# An antibody Fv against a phage transcriptional regulator

An isoleucine near the end of a helix is the landmark of this site on a phage transcriptional regulator from Enterobacterales. Its hydrocarbon side chain lies among charged and polar neighbours, and all three VH loops of the starting antibody fragment converged on it.

Target sequence: MKHPAVERAIQIAGSQKSLAVAIGRPQSLISSWLNCKKKVSAKSVPEIVDLTNGEVLAHELRPDLPRVFPAPKD

Starting Fv: VH: EVQLVESGGGLVRPGRSLRLSCTVSGFTLKDYHMSWVRQAPGKGLEWISFIRNFRLRGTKEYAASVKGRFTISRDDSKNIAYLQMNSLKTEDTAVYYCTRNTLPSRRKYDERNKEVWGQGTTVTVSS VL: DIQMTQSPSSLSASVGDRVTITCRTSQDIYKFFAWYQQKPGKAPKLLIFDATSLETGVPSRFSGSGSGTVFTLTISSLQPEDFAAYYCQQGNDFPRTFGQGTRLEIK

Co-folded model of the target and the binder:
């Protein structure tokens, strides 16, 4: 199972390595998020939202935390 | 209408320099990654360079064949991307295309999902 | 670098034929894979992105399949305008790489 929001973030950054560099994380962690082996670190969520200009949203990265990262009204 | 127009190609001797321009219209360059792809006469396609958008701080990638000699850049205020080609060699002879790379979007059928190519500009490097 | 090997290198076919072109990659690239068409004297045109997704305006007779290391482009009923060169490209790693191309010619 792949994480669709992480996948979109990878495509926007250009590669798993590129996303990792952009947010200051190891590439192995990006891979673990993509493969749903670990949840996306809450600290990284705003960074990913910003670098994607909102094409990836916080609630998509951590759907398990709806109170911390609510879906936008609309 | 989204459009990319390459310019600056020509005939040059080995060791000289050229600067290619990719002038875009119909979209805001700032938000997009851009690439250069070349095709030598009678040959296949070769990816040569990539520059990320403003939010990814315009970071760059190069093929080994051009690294250290070519520099991709962008001027988002003018909606122009560039390829500075130094120390040109005969094997650099090709048609050079700029491309606006796909930008994944939350919206289905978004124009931002569409990859766009220019018409190409020809660079000939010969004695 | 990820090598992309297309087969066949050239192919002759008749209008109405079903044709397939295969691209093999030297390592797993998930679905970050595209097919391009190029007619003589023209820029390449994106046909398929993400291995299976049709680009806007591309006829439904084109389809892509595969993931990982083996990818296939299929044209279900060949039309006269489909005689062209076809290239695969991986978008998983830098440098990006293209296959060597497949020339599809009229029989």
């Amino acid at each position: 199972m792949k994480h669709p929001a992480v996948e979109r973030a990878i495509q926007i950054a250009g590669s798993q390595k590129s996303l990792a560099v952009a947010i200051g994380r190891p590439q192995s962690l990006i891979s673990s998020w993509l493969n749903c082996k670990k949840k996306v670190s809450a600290k990284s969520v705003p960074e990913i939202v910003d670098l994607t200009n909102g094409e990836v949203l916080a609630h998509e990265l951590r759907p398990d935390l709806p109170r911390v990262f609510p879906a936008p009204k609309d | 209408e989204v459009q990319l127009v390459e310019s600056g190609g020509g005939l040059v001797r080995p060791g000289r320099s050229l600067r290619l321009s990719c002038t875009v219209s119909g979209f805001t360059l700032k938000d997009y990654h851009m690439s250069w792809v070349r095709q030598a006469p009678g040959k296949g396609l070769e990816w040569i360079s990539f520059i990320r958008n403003f939010r990814l701080r315009g970071t760059k990638e190069y093929a080994a064949s051009v690294k250290g000699r070519f520099t991709i850049s962008r001027d988002d205020s003018k909606n122009i991307a560039y390829l500075q080609m130094n120390s040109l060699k005969t094997e650099d002879t090709a048609v050079y295309y700029c491309t606006r790379n796909t930008l994944p979007s939350r919206r289905k059928y978004d124009e931002r999902n569409k990859e766009v190519w220019g018409q190409g500009t020809t660079v000939t490097v010969s004695s | 670098d990820i090598q992309m090997t297309q087969s066949p290198s050239s192919l002759s076919a008749s209008v109405g034929d079903r044709v397939t072109i295969t691209c093999r990659t030297s390592q797993d690239i998930y679905k970050f894979f595209a097919w391009y068409q190029q007619k003589p004297g023209k820029a390449p045109k994106l046909l398929i992105f993400d291995a299976t997704s049709l680009e806007t305006g591309v006829p439904s007779r084109f389809s892509g399949s595969g993931s990982g290391t083996v990818f296939t482009l299929t044209i279900s009923s060949l039309q006269p305008e489909d005689f062209a060169a076809y290239y695969c490209q991986q978008g998983n790693d830098f440098p990006r790489t293209f296959g060597q191309g497949t020339r599809l010619e009229i029989k």

The structures were modelled, and every effect on binding comes from computation rather than experiment. Numbering is sequential along each chain. Binder residues are marked VH or VL, and the residues they contact belong to the target. Each variant was built on the current lead, the best design so far, and compared with it.

## CDR-H3 and the aromatic residues of CDR-L1

After replacement of VH arginine 106 with serine and VH arginine 112 with glutamate, the binder showed a large predicted loss in affinity. VH Arg106 had formed a salt bridge with Glu60 and lain against Glu55 and Leu57, while VH Arg112 had paired with Glu55. The variant could not be placed reliably on the target. Removing positive charge and adding negative charge beside these glutamates was a plausible cause, though the two replacements could not be separated.

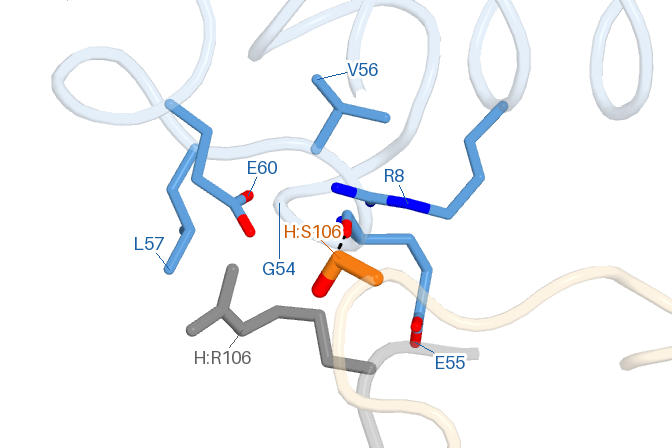
VH arginine 106 to serine near the target's Arg8, Glu55, Leu57 and Glu60, with the old side chain gray, the new one orange and target residues blue. Only one of the repeated predictions is pictured each time, with dashes for its possible hydrogen bonds; some don't hold up in repeat predictions, and the text doesn't count them.

With VH serine 105 changed to glycine and VL phenylalanine 32 to isoleucine, predicted binding fell sharply. The serine had only grazed Glu55, whereas the phenylalanine had covered Glu7, Ile10 and Gln11 on the target's first helix. No dependable model of the complex emerged, so the new contacts were unknown.

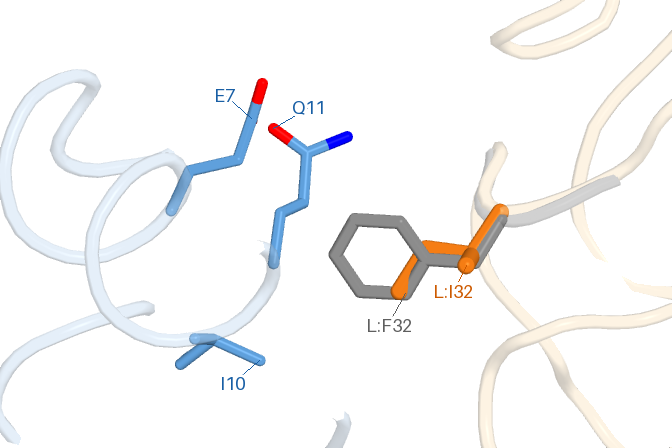
VL phenylalanine 32 to isoleucine, overlaid on the earlier design's pose beside the target's Glu7, Ile10 and Gln11.

Changing VH serine 105 to glycine alone left a much weaker predicted binder. Its position on the target was again uncertain. The loss of a marginal contact hardly explained this, but glycine allows more backbone conformations and may have loosened CDR-H3.

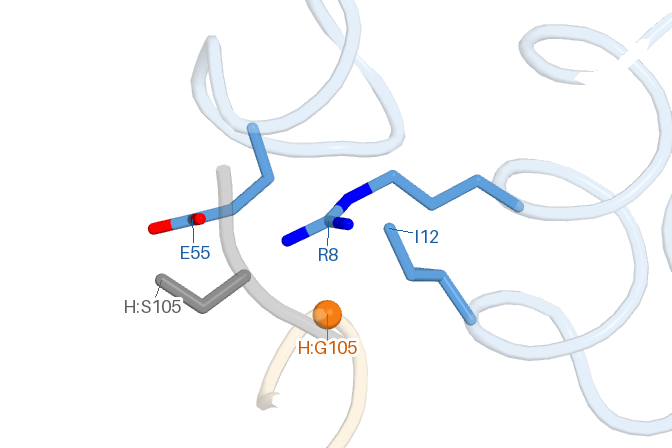
VH serine 105 to glycine near the target's Arg8, Ile12 and Glu55.

Replacing VL phenylalanine 32 with leucine greatly reduced predicted binding. No reliable arrangement was found. Leucine is also hydrophobic, so the flat ring probably supplied a fit against Glu7, Ile10 and Gln11 that a branched chain could not.

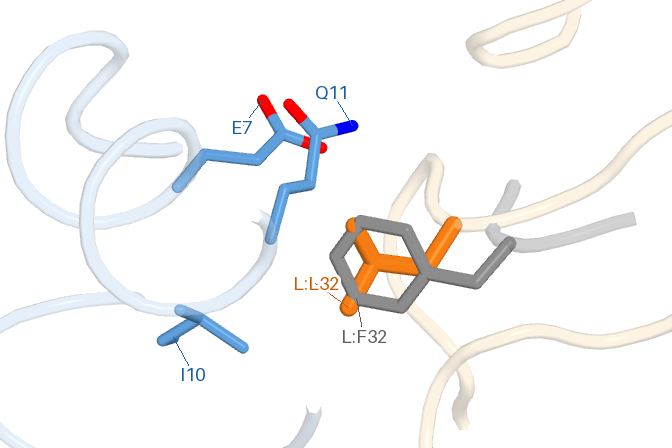
VL phenylalanine 32 to leucine beside the target's Glu7, Ile10 and Gln11.

Given VL tyrosine 30 to phenylalanine, the binder was expected to bind worse. The tyrosine had rested against Lys2 and Glu7 and formed a hydrogen bond with Glu7. Phenylalanine lacks only the hydroxyl, suggesting that this bond mattered, although the variant's model was too uncertain to show its contacts.

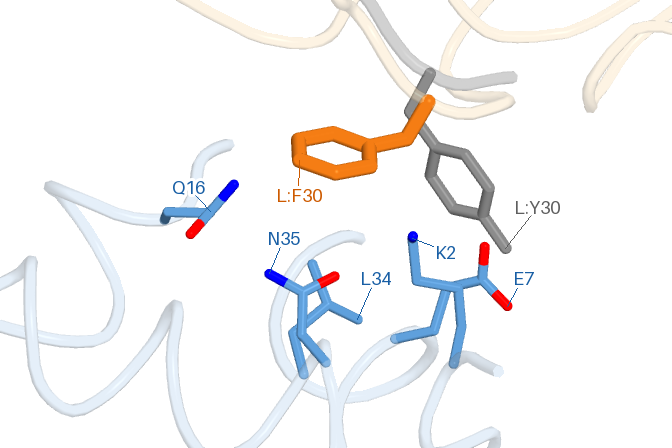
VL tyrosine 30 to phenylalanine near the target's Lys2 and Glu7.

## Around the target's Ile12

After VH histidine 33 was changed to asparagine and VH arginine 107 to aspartate, the binder showed a large predicted gain in affinity. The variant became the current lead. In CDR-H1, the asparagine preserved the histidine's hydrogen bond to the backbone of Ile12, while VH position 107 made no lasting contact in either form. Elsewhere, VH Leu56 gained packing against Ala13, and VH Arg106 lost both its contacts with Glu55 and its close approach to the like-charged Arg8. Better packing and less repulsion may have helped, but neither replacement could be credited alone.

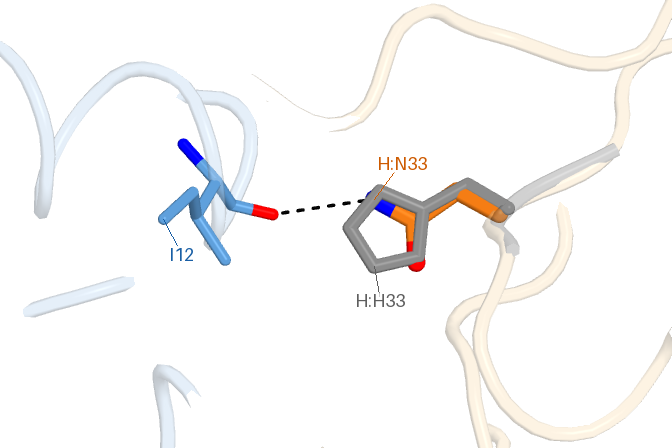
VH histidine 33 to asparagine beside the target's Ile12.

With VH threonine 102 changed to tyrosine and VL glycine 91 to serine, predicted binding rose. Both were carried forward into the current lead. The tyrosine just reached Gln11, where threonine had made no persistent contact, and the serine brushed Gly14 as the glycine had. VL Lys31 regained packing against Glu7, while VH Arg112 lost its salt bridge to Glu55. These small shifts did not clearly explain the gain.

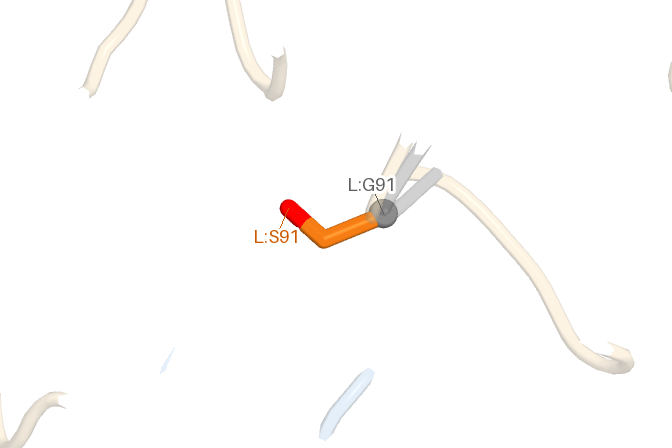
VL glycine 91 to serine, with no target residue close enough to be drawn.

Changing VH leucine 103 to aspartate left a much weaker predicted binder. The leucine had lain against Ile12, but the aspartate found no stable partner. VH Ser105 settled against Glu55, while VH Asn33 lost its bond to Ile12 and VH Arg55 lost its hold on Leu51 and Asn53. A carboxylate is costly to bury against hydrocarbon, and its introduction apparently disturbed the neighbouring loops too.

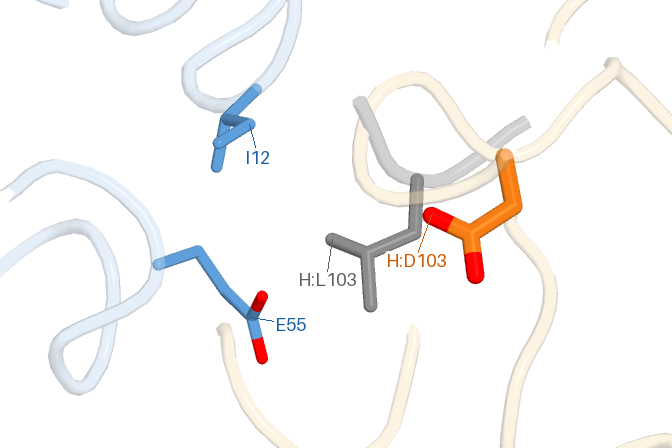
VH leucine 103 to aspartate near the target's Ile12 and Glu55.

## The acidic edge at Glu55 and Glu60

Replacing VH arginine 112 with tyrosine reduced predicted binding. The arginine had no regular contact in the current lead, and the tyrosine only skimmed Glu55, so direct contacts explained little. The positive charge may have attracted this acidic edge from a distance.

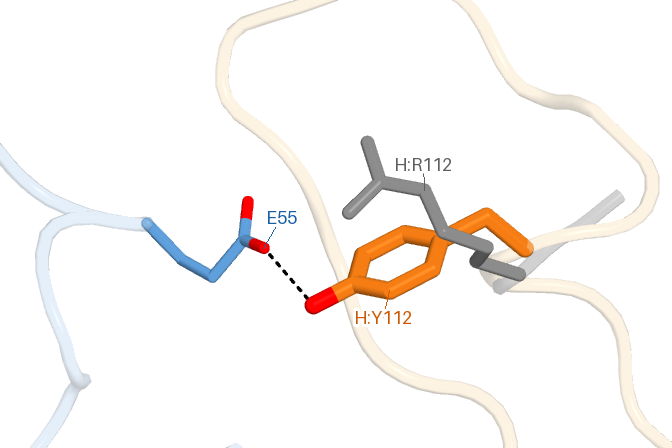
VH arginine 112 to tyrosine near the target's Glu55.

Given VH arginine 106 to histidine, the binder was expected to bind about as well as before. The current lead was kept. Packing against Leu57 and Glu60 and the salt bridge to Glu60 gave way to glancing contacts with Arg8, Glu55 and Glu60. The bridge thus seemed dispensable, perhaps because water competes effectively with exposed ion pairs.

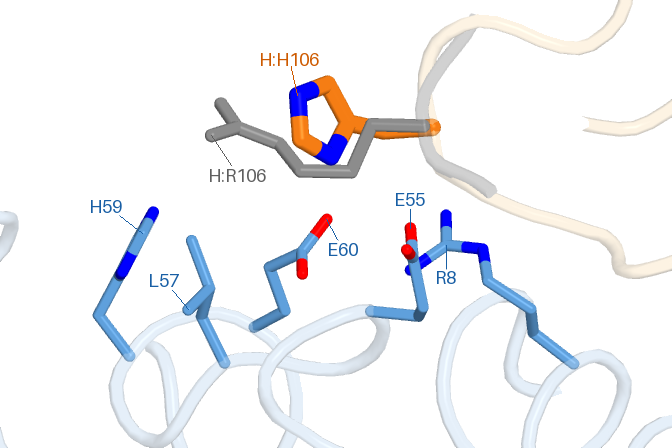
VH arginine 106 to histidine among the target's Arg8, Glu55, Leu57 and Glu60.

## The first helix and the turn beyond it

After VH arginine 52 was changed to lysine, predicted affinity was on a par with the current lead, which was retained. This CDR-H2 arginine had formed hydrogen bonds with Ser18 and the backbone of Ala13. Lysine kept the bond to Ser18 and also rested against it. VH Leu56 lost contact with Ile12, and VH Ser105 lost a backbone hydrogen bond to Arg8, without evident cost. Either long, positively charged donor appeared adequate.

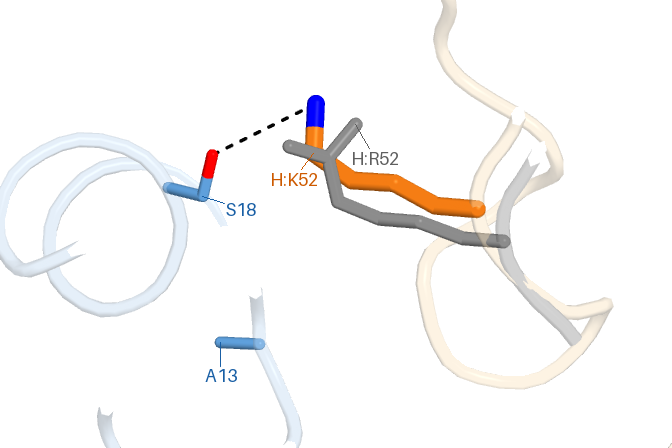
VH arginine 52 to lysine beside the target's Ala13 and Ser18.

With VH threonine in place of proline 104, predicted binding fell steeply. Proline had fitted against Arg8, Gln11 and Ile12. Threonine maintained contact with Arg8 and Gln11 but missed Ile12, and the backbone bond from VH Ser105 to Arg8 disappeared. The proline ring probably both covered Ile12 and restrained the loop.

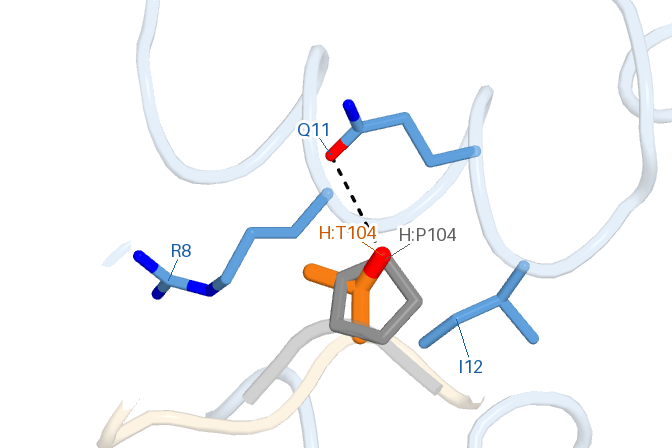
VH proline 104 to threonine against the target's Arg8, Gln11 and Ile12.

Changing VL asparagine 92 to threonine left a roughly equal predicted binder, and the current lead stood. Both side chains lay at the fringe of Gly14 and Ser15, which may explain the tolerance. VL Phe32 lost contact with Ile10 without a noticeable penalty.

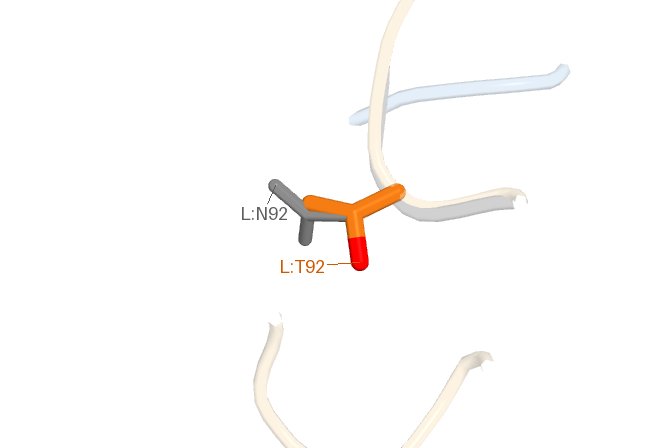
VL asparagine 92 to threonine, with no target residue within drawing range.

Replacing VH arginine 52 with proline and VH proline 104 with aspartate greatly reduced predicted binding. The new proline, unable to donate hydrogen bonds, lost Ala13 and Ser18. The aspartate still met Arg8 and Gln11, but both it and VH Leu56 missed Ile12. VH Ser105 lost its bond to Arg8, and VH Arg106 drew near that like charge while losing packing against Glu60. Either replacement could have been responsible.

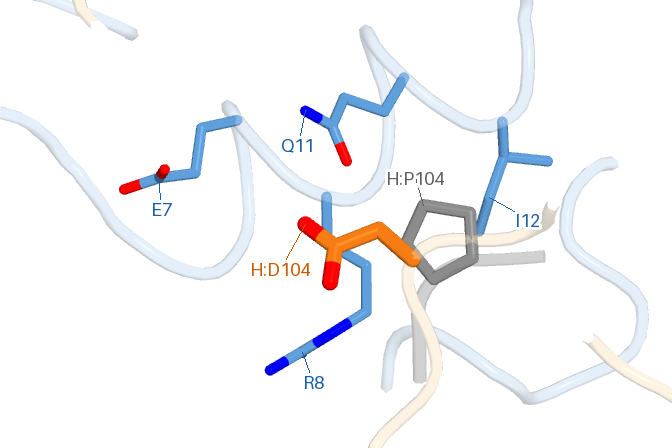
VH proline 104 to aspartate near the target's Glu7, Arg8, Gln11 and Ile12.

## The VL face near Glu7

Given VL tyrosine 30 to arginine and VL aspartate 93 to tyrosine, the binder was expected to bind far worse. The original tyrosine had engaged Lys2 and Glu7, while the aspartate had only brushed Ser15. The variant could not be positioned with confidence. Arginine might pair with Glu7 but also repel Lys2, and its share of the loss remained unknown.

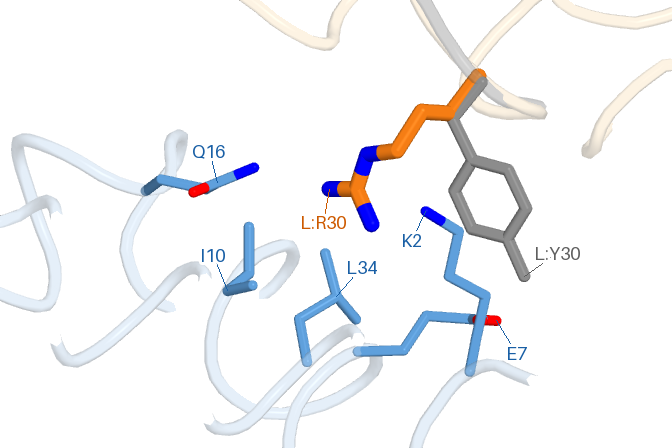
VL tyrosine 30 to arginine, overlaid on the earlier design's pose near the target's Lys2, Glu7 and Ile10.

After VH proline 104 was changed to alanine and VL phenylalanine 32 to histidine, the binder showed a large predicted loss in affinity. Alanine kept Arg8 and Gln11 but lost Ile12, and histidine kept Glu7 and Gln11 but lost Ile10. VL Tyr30 also lost its hydrogen bond to Glu7. VH Arg106 and VH Arg112 returned to Glu55, the former again close to Arg8. The restored contacts apparently could not offset poorer coverage of the helix.

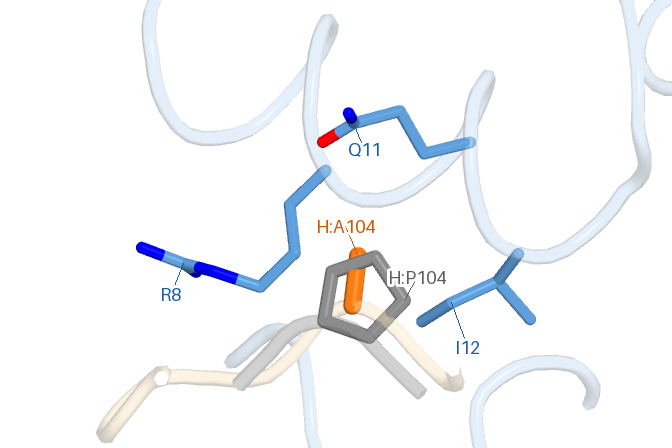
VH proline 104 to alanine beside the target's Arg8, Gln11 and Ile12.

With VL tyrosine 30 changed to serine and VL serine 91 to leucine, predicted binding fell. The new serine retained a hydrogen bond to Glu7 but lacked the ring's packing against Lys2 and Glu7. The leucine still only grazed Gly14. VH Leu56 lost Leu51, while VH Ser105 gained contact with Glu55. A hydroxyl without the ring may have been insufficient, though the leucine could also have contributed.

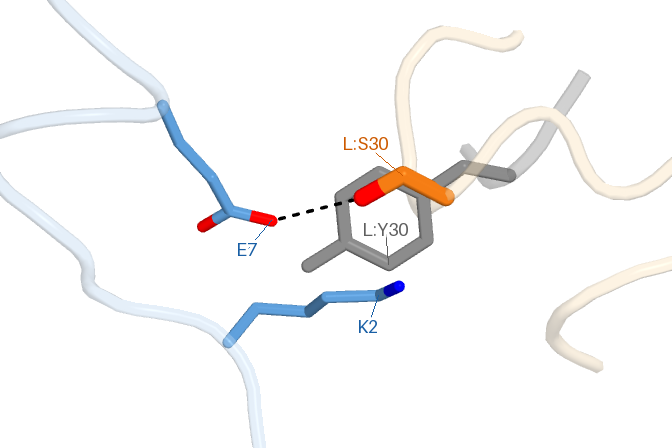
VL tyrosine 30 to serine near the target's Lys2 and Glu7.

## CDR-H2 beside Leu51

Changing VH arginine 55 to asparagine left a stronger predicted binder. It became the current lead. Both residues rested against Leu51 and Asn53, but asparagine exchanged the hydrogen bond to Asn53 for one to the backbone of Asp50. A short amide may suit this helix end because it reaches the backbone with less flexibility to surrender. The gain came despite VH Ser105 losing its bond to Arg8 and VH Arg106 losing contact with Leu57.

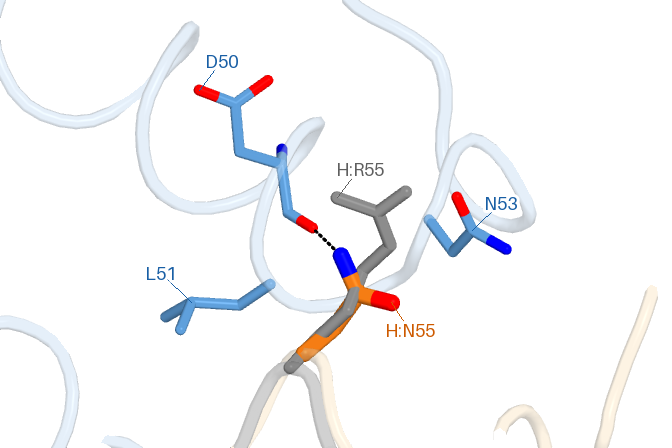
VH arginine 55 to asparagine beside the target's Asp50, Leu51 and Asn53.

## What the target wants from a binder

The best design overall carried VH Asn33, Asn55, Tyr102 and Asp107 together with VL Ser91. Its interface was modelled with confidence, and it was predicted to bind far better than the starting Fv.

Final Fv: VH: EVQLVESGGGLVRPGRSLRLSCTVSGFTLKDYNMSWVRQAPGKGLEWISFIRNFNLRGTKEYAASVKGRFTISRDDSKNIAYLQMNSLKTEDTAVYYCTRNYLPSRDKYDERNKEVWGQGTTVTVSS VL: DIQMTQSPSSLSASVGDRVTITCRTSQDIYKFFAWYQQKPGKAPKLLIFDATSLETGVPSRFSGSGSGTVFTLTISSLQPEDFAAYYCQQSNDFPRTFGQGTRLEIK

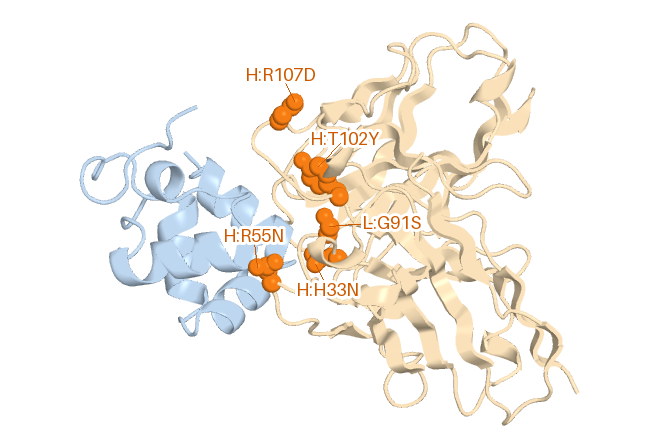
The final complex, with the target pale blue, the binder pale orange and side chains that differ from the start as orange spheres.

The predictions favor nonpolar cover for the target's Ile12, supplied by VH Leu103 and Pro104 with VH Leu56 alongside. Along the same helix they favor aromatic rings: VL Phe32 across Glu7, Ile10 and Gln11, and VL Tyr30, hydroxyl included, at Lys2 and Glu7. VL Lys31 and Asp50 added polar contacts to Glu7 and Gln11, and VL Phe94 and Arg96 held Gly14, but these were never varied.

Around this core, the models favor hydrogen-bond donors: a short amide at VH position 55 for the backbone of Asp50, and arginine or lysine at VH position 52 for Ser18. VH Asn33, bonded to the backbone of Ile12, was favored only as part of a pair with VH Asp107. Histidine at VH position 106 and threonine at VL position 92 were tolerated.

The predictions argue against burying a carboxylate beside Ile12, giving up the rings of VH Pro104, VL Tyr30 or VL Phe32, placing glycine at VH position 105, and removing the positive charge at VH position 112.